Q: What is the target?

A: A DUF2693 domain-containing protein from Alistipes, possibly just one domain of it. Its site is mostly helical, with loops alongside. Every structure and binding outcome here comes from computation rather than experiment.

Q: The target sequence is: MDNERLIRILTKKLRDKYNLTYWPLRLDVENAVNEALQQTDELDNLLIQLRTRAVRFSYRKQDGTFREAFGTLKPCLPEEYRAGSKSRSRSTNDCVHYFDLERNAWRCFCPENFITVHELP

The starting 68-residue minibinder is: MSPEERRKMRNLAYFKMLRRGAIEEKAETEKKFAKDPGNEKLREDIFIYQVLAQLFKRFIVRLEAQLQ

Computed backbone of the complex, before any changes:
Amino acid sequence: MDNERLIRILTKKLRDKYNLTYWPLRLDVENAVNEALQQTDELDNLLIQLRTRAVRFSYRKQDGTFREAFGTLKPCLPEEYRAGSKSRSRSTNDCVHYFDLERNAWRCFCPENFITVHELP
Amino acid sequence: MSPEERRKMRNLAYFKMLRRGAIEEKAETEKKFAKDPGNEKLREDIFIYQVLAQLFKRFIVRLEAQLQ
Repeated sequence: MDNERLIRILTKKLRDKYNLTYWPLRLDVENAVNEALQQTDELDNLLIQLRTRAVRFSYRKQDGTFREAFGTLKPCLPEEYRAGSKSRSRSTNDCVHYFDLERNAWRCFCPENFITVHELP
Repeated sequence: MSPEERRKMRNLAYFKMLRRGAIEEKAETEKKFAKDPGNEKLREDIFIYQVLAQLFKRFIVRLEAQLQ
């Protein structure tokens, strides 16, 4: 679907549903579409990279605060850290699981709370 | 609390509910898409729910900033 057409249709439907003014709403919808496109591409890239290397990335926790993490799914860890883990099998079910290399612990985040990948210094 | 602040708090609760619903619908649609990965309608719906979740997040953040 063409993004411009989606923005127009969605804006008109939301304007009518919530009795809002078109142009301020359209700006919010356009930004939300662009953010959704960015997040989809960056999240897919994050998931691929986590399988191959350590990645620095940010996400929002359930309580609304930010977390910057440095983690991986790839067993580039010493063998003793990989053996016997009962964590989810690194699948992309409901949450993204990763090993936090700075805290030396498994953590997870919800895909919808993902913010961005940071470049390593 | 002023009447305006009370109205903003009602809207905040409402948009939080709408965002939660969009996230849930996205997850349900993703389950269907995993079983039917060639279905373009499901792929479009997943994206639309993600857009709605982002839109309602923008409204929530704005209202929370206004209530501080």

How do they meet?

A: The binder's second helix lies along the target's Asp28 to Thr40 stretch and reaches Leu6 and Leu10. Its first helix meets the target's Tyr18 and Glu112.

Q: What does Leu55Met do to the binder's affinity?

A: It lowers predicted affinity, so leucine stays. Leu55, in the second helix, rests against the target's Asp28, Val29 and Ala32, while the variant finds no reliable placement. Flexible methionine may fit less snugly than branched leucine.

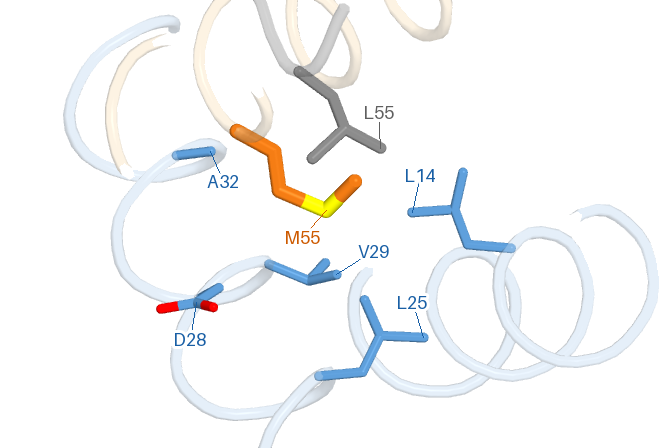
Leu55Met near the target's Asp28, Val29 and Ala32, with the old side chain gray, the new one orange and target residues blue. In every panel, a dashed line is a polar contact in that particular model; the text counts only contacts that most of the models share.

Q: Would Lys31Arg/Gln54Phe be preferred over the running best?

A: Yes, it is predicted to bind better, and both mutations carry forward. In the first helix, Arg31 grazes the target's Asp94, where lysine had no stable partner. In the second, Gln54 touched the target's Ala32 and hydrogen-bonded to Glu35; Phe54 gives up that bond but spreads over Ala32, Glu35, Ala36 and Gln39. A ring plausibly suits this alanine-lined surface, though neither mutation is isolated.

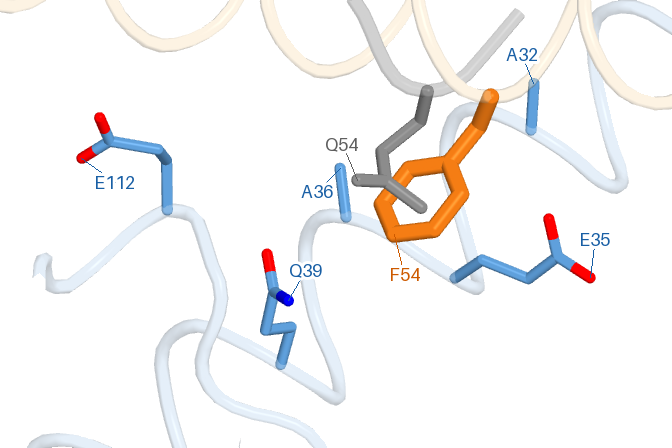
Gln54Phe with the target's Ala32, Glu35, Ala36 and Gln39.

Q: Does Phe47Lys make this a better binder?

A: No, a far worse one in the predictions, and it is dropped. Phe47, in the second helix, covers the target's Leu6, Val33, Ala36 and Leu37. With lysine, no convincing complex forms, probably because a charge is costly to bury in that hydrophobic patch.

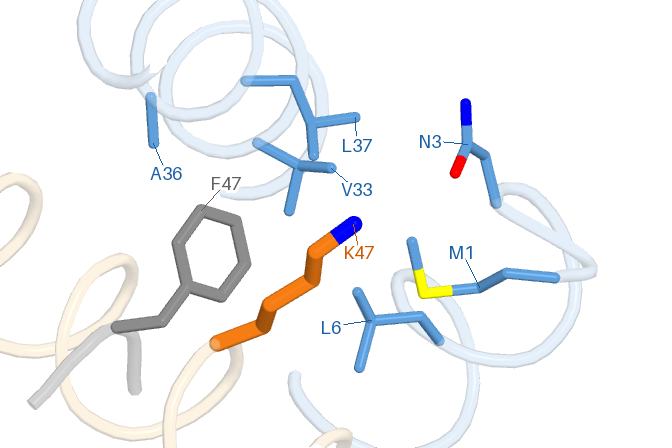
Phe47Lys with the target's Leu6, Val33, Ala36 and Leu37.

Q: Does Arg58Ile do anything to binding at all?

A: Yes, it greatly weakens predicted binding, so arginine stays. From the second helix, Arg58 forms salt bridges with the target's Asp28 and Glu35 and leans on Asn31. Short, uncharged isoleucine cannot pair with those acids, which likely explains why the docking becomes uncertain.

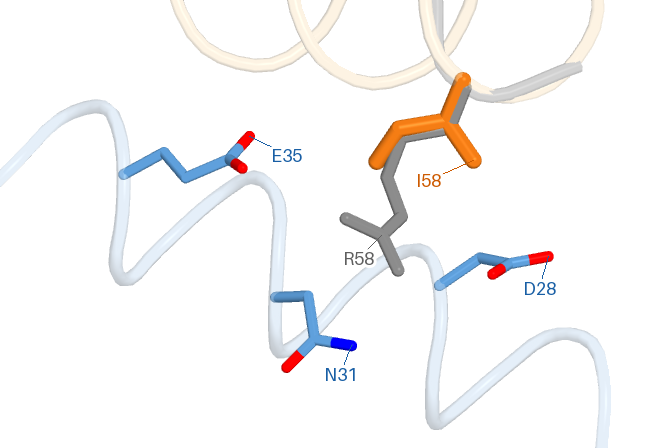
Arg58Ile, laid onto the earlier design's pose, with the target's Asp28, Asn31 and Glu35.

Q: Evaluate Gln50Leu: better binder, worse binder, or equivalent?

A: Better, as modelled, and it becomes the running best. Both side chains sit against the target's Ala36 from the second helix. Glutamine's starting hydrogen bonds to the target's Thr40 and Ala36 backbone are already absent by this step, so leucine may offer a better nonpolar match at little cost.

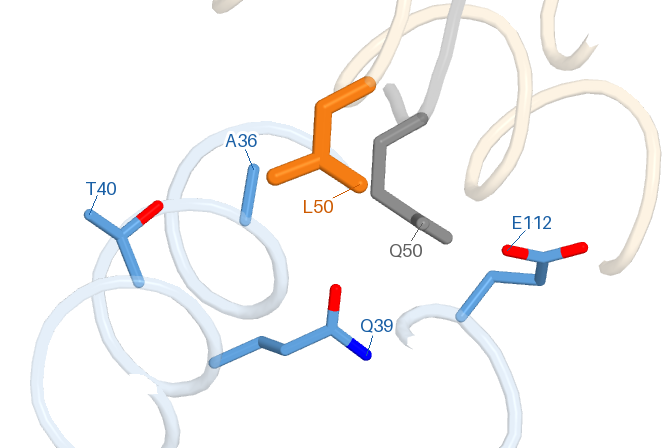
Gln50Leu with the target's Ala36, Gln39 and Thr40.

Q: How would Ala27Gly change the binder's engagement with the target?

A: Predicted engagement is about unchanged, so alanine stays. In the first helix, Ala27 only skims the target's Asn93 and Asp94, and glycine still skims Asp94. The methyl group seems to contribute little in this design.

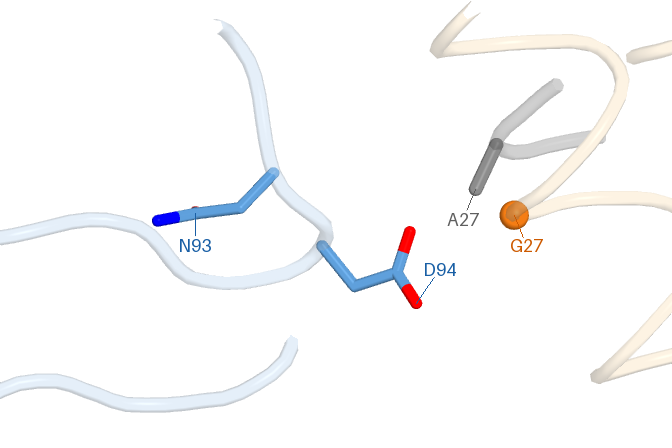
Ala27Gly beside the target's Asn93 and Asp94.

Q: What does Arg31His/Arg58Tyr do to affinity?

A: Computed affinity falls sharply, and the pair is dropped. The binder's Arg31 only brushed the target's Asn93, while Arg58 bridged Asp28 and Glu35. The variant has no dependable binding position. Losing the bridges is the likelier cause, but this step cannot separate the mutations.

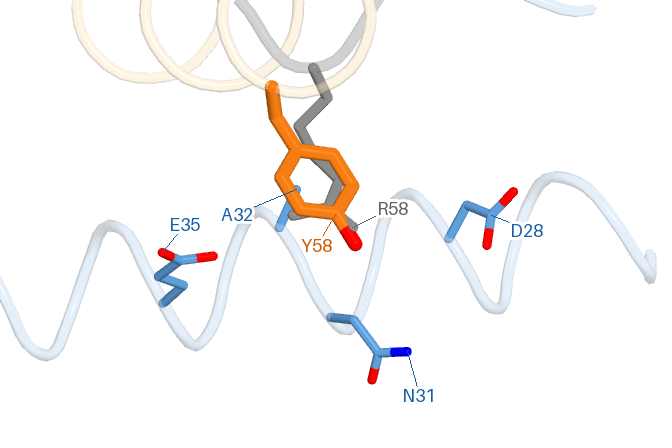
Arg58Tyr with the target's Asp28, Asn31, Ala32 and Glu35.

Q: Would Arg58Tyr alone be preferred over the running best?

A: No, the running best is expected to bind far better and stands. This mutation alone is enough to leave the complex unresolved. Tyrosine is large and can hydrogen-bond, but like isoleucine it is uncharged, suggesting that the target's Asp28 and Glu35 need a positive partner.

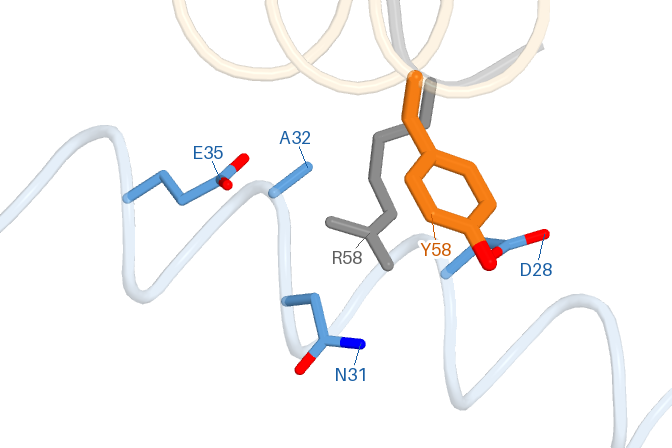
Arg58Tyr, laid onto the earlier design's pose, with the target's Asp28, Asn31 and Glu35.

Q: Does Leu50Ala/Val51Lys make this a better binder?

A: No, it is predicted to be much worse and is discarded. The binder's Leu50 covered the target's Ala36, and Val51 nestled against Ala32 and Val33; the variant finds no credible fit. Alanine shortens the reach and lysine brings charge to a nonpolar surface, so either could be responsible.

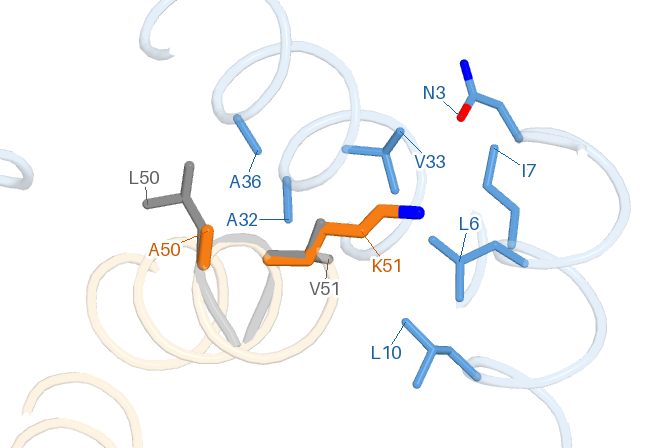
Leu50Ala/Val51Lys, laid onto the earlier design's pose, with the target's Ala32, Val33 and Ala36.

Q: Does Ile23Tyr/Leu52Gln do anything to binding at all?

A: Not really, it is neutral in the predictions and is not kept. In the first helix, Tyr23 rests on the target's Glu112 as isoleucine did. In the second, Gln52 loses leucine's faint touch on the target's Leu10. Both positions look tolerant, unless the effects cancel.

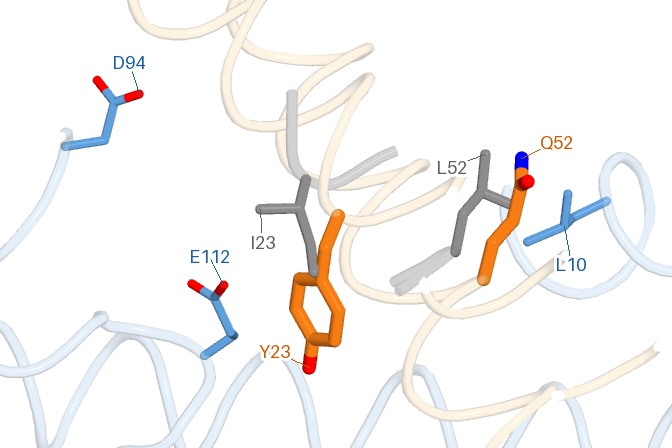
Ile23Tyr/Leu52Gln with the target's Leu10, Asp94 and Glu112.

Q: Evaluate Lys26Gln/Lys57Glu: better, worse, or equivalent?

A: Better by prediction, and both carry forward. Neither lysine had a lasting target contact. Gln26, in the first helix, now settles against the target's Glu112, while Glu57, in the second, still has no partner. The gain comes despite like charges drawing close: the binder's Arg19 to the target's Arg60, and the binder's Glu30 to Glu112. The new packing may help, but the mutations are not separated here.

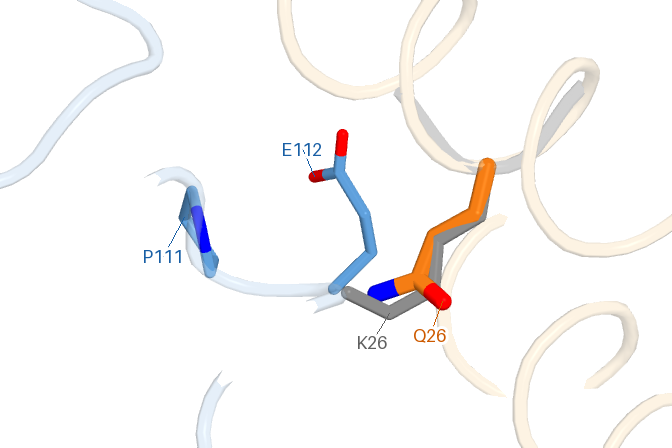
Lys26Gln, with the old binder laid onto the new pose, beside the target's Pro111 and Glu112.

Q: How would Tyr14Met/Phe54Gln change engagement?

A: It weakens modelled engagement severely, so both rings stay. Tyr14, in the first helix, lay against the target's Tyr18, and Phe54 covered Ala32, Glu35, Ala36 and Gln39. Without them the binder has no trustworthy placement. Lost aromatic packing is a plausible cause, though each ring's share is unknown.

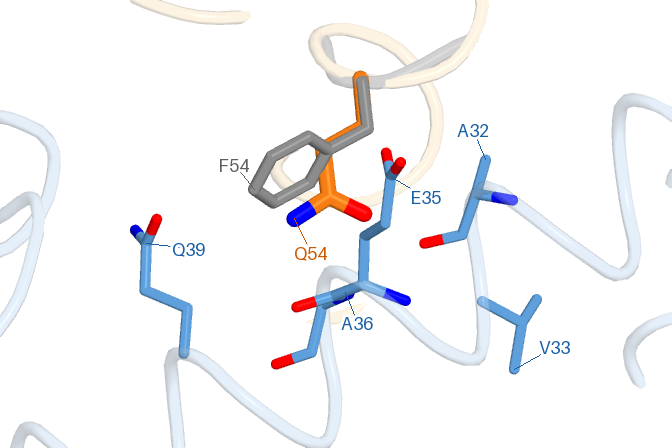
Phe54Gln, laid onto the earlier design's pose, with the target's Ala32, Glu35, Ala36 and Gln39.

Q: What does Ala27Gly do to affinity in the current running best?

A: It raises predicted affinity and is kept. The binder's Ala27 now presses on the target's Glu112, which glycine only grazes. The binder's Arg31 gains a salt bridge to Glu112, its Glu30 no longer crowds that acid, and its Phe59 reaches the target's Leu25. Removing the methyl may make room for this arrangement. The same mutation was neutral when alanine faced other residues, so context appears to matter.

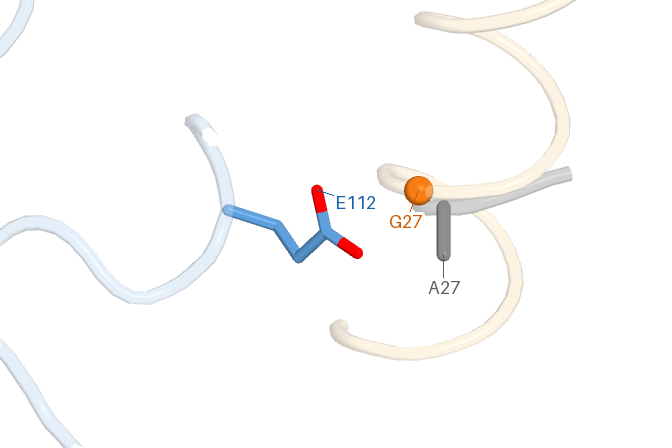
Ala27Gly beside the target's Glu112.

Q: Would Leu50Val be preferred over the running best?

A: No, the running best is predicted to bind far better, so leucine stays. Valine loses leucine's contact with the target's Ala36, the binder shifts, and its Arg58 loses the salt bridge to Asp28. Glutamine and leucine both reached Ala36, so length seems to matter alongside hydrophobicity. Valine is also less suited to a helix.

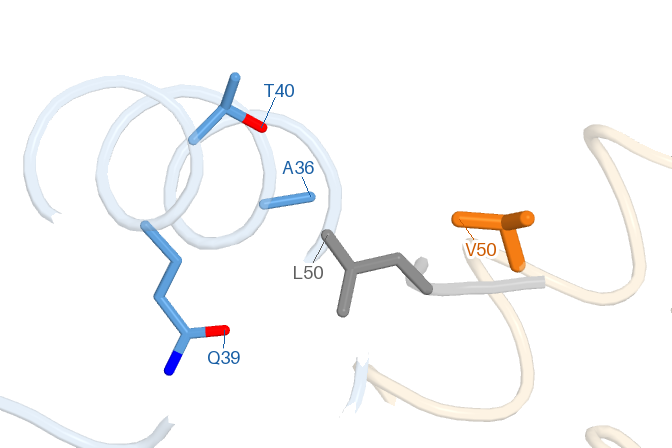
Leu50Val with the target's Ala36, Gln39 and Thr40.

Q: Does Leu18Glu make this a better binder?

A: No, computed binding is about the same, and leucine stays. Either side chain only brushes the target's Tyr18 from the first helix. The binder's Phe56 gains contact with that tyrosine, without evident benefit.

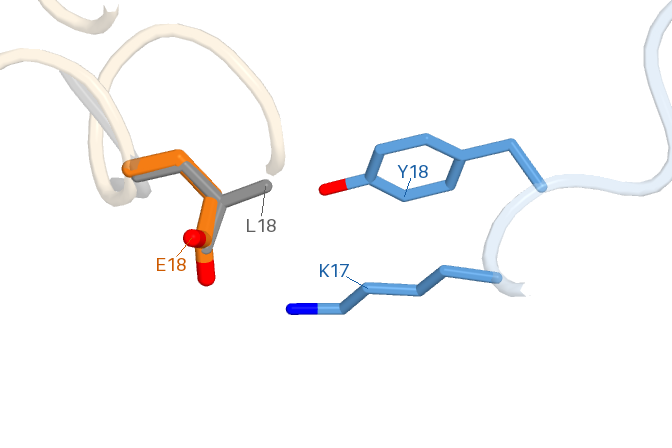
Leu18Glu near the target's Lys17 and Tyr18.

Q: Does Gln26Lys do anything to binding at all?

A: Yes, predicted binding weakens greatly, so glutamine stays. Lysine keeps only a glancing contact with the target's Glu112, despite their opposite charges. The binder also loses Arg31's salt bridge to Glu112, Glu30's contact with Pro111 and Phe59's with Leu25. Isolated this way, glutamine appears to support the surrounding contacts.

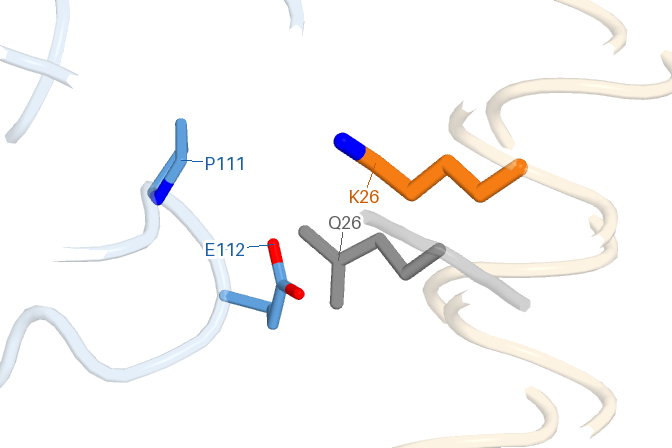
Gln26Lys beside the target's Pro111 and Glu112.

Q: Evaluate Leu18Thr: better, worse, or equivalent?

A: Equivalent in the predictions, and it is not kept. Threonine loses leucine's light touch on the target's Tyr18, which the binder's Phe56 again meets. Like glutamate, it suggests this position is peripheral.

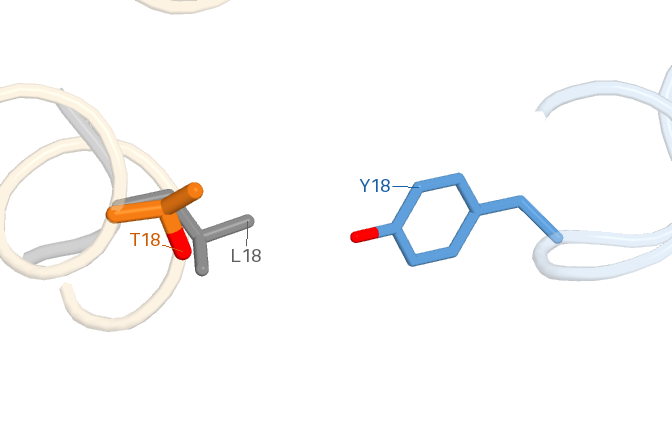
Leu18Thr near the target's Tyr18.

Q: Which design is best overall?

A: The one carrying Lys26Gln/Ala27Gly/Lys31Arg/Gln50Leu/Gln54Phe/Lys57Glu. It is predicted to bind far better than the start, with a confidently modelled interface.

Its sequence is: MSPEERRKMRNLAYFKMLRRGAIEEQGETERKFAKDPGNEKLREDIFIYLVLAFLFERFIVRLEAQLQ

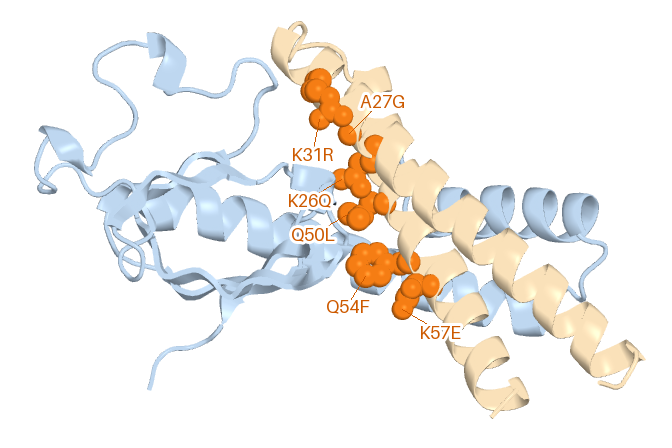
The final complex, with the target pale blue, the binder pale orange and side chains that differ from the start as orange spheres.

Q: What does this target want from a binder?

A: The predictions favor a hydrophobic second-helix face: Phe47 on the patch around the target's Leu6 and Val33, Leu50 reaching Ala36, and Leu55 against Val29 and Ala32. Beside it, they favor positively charged Arg58 between the target's Asp28 and Glu35. The binder's Val51, Phe54 and Tyr14 also look worth keeping, though they change only in paired mutations.

Near the target's Glu112, the predictions favor neutral Gln26 together with tiny Gly27, where Arg31 can form a salt bridge. Binder position 18 looks tolerant, as do 23 and 52 with less certainty. They disfavor charge on the hydrophobic face, a shorter side chain at 50, methionine at 55, an uncharged residue at 58 and lysine at 26.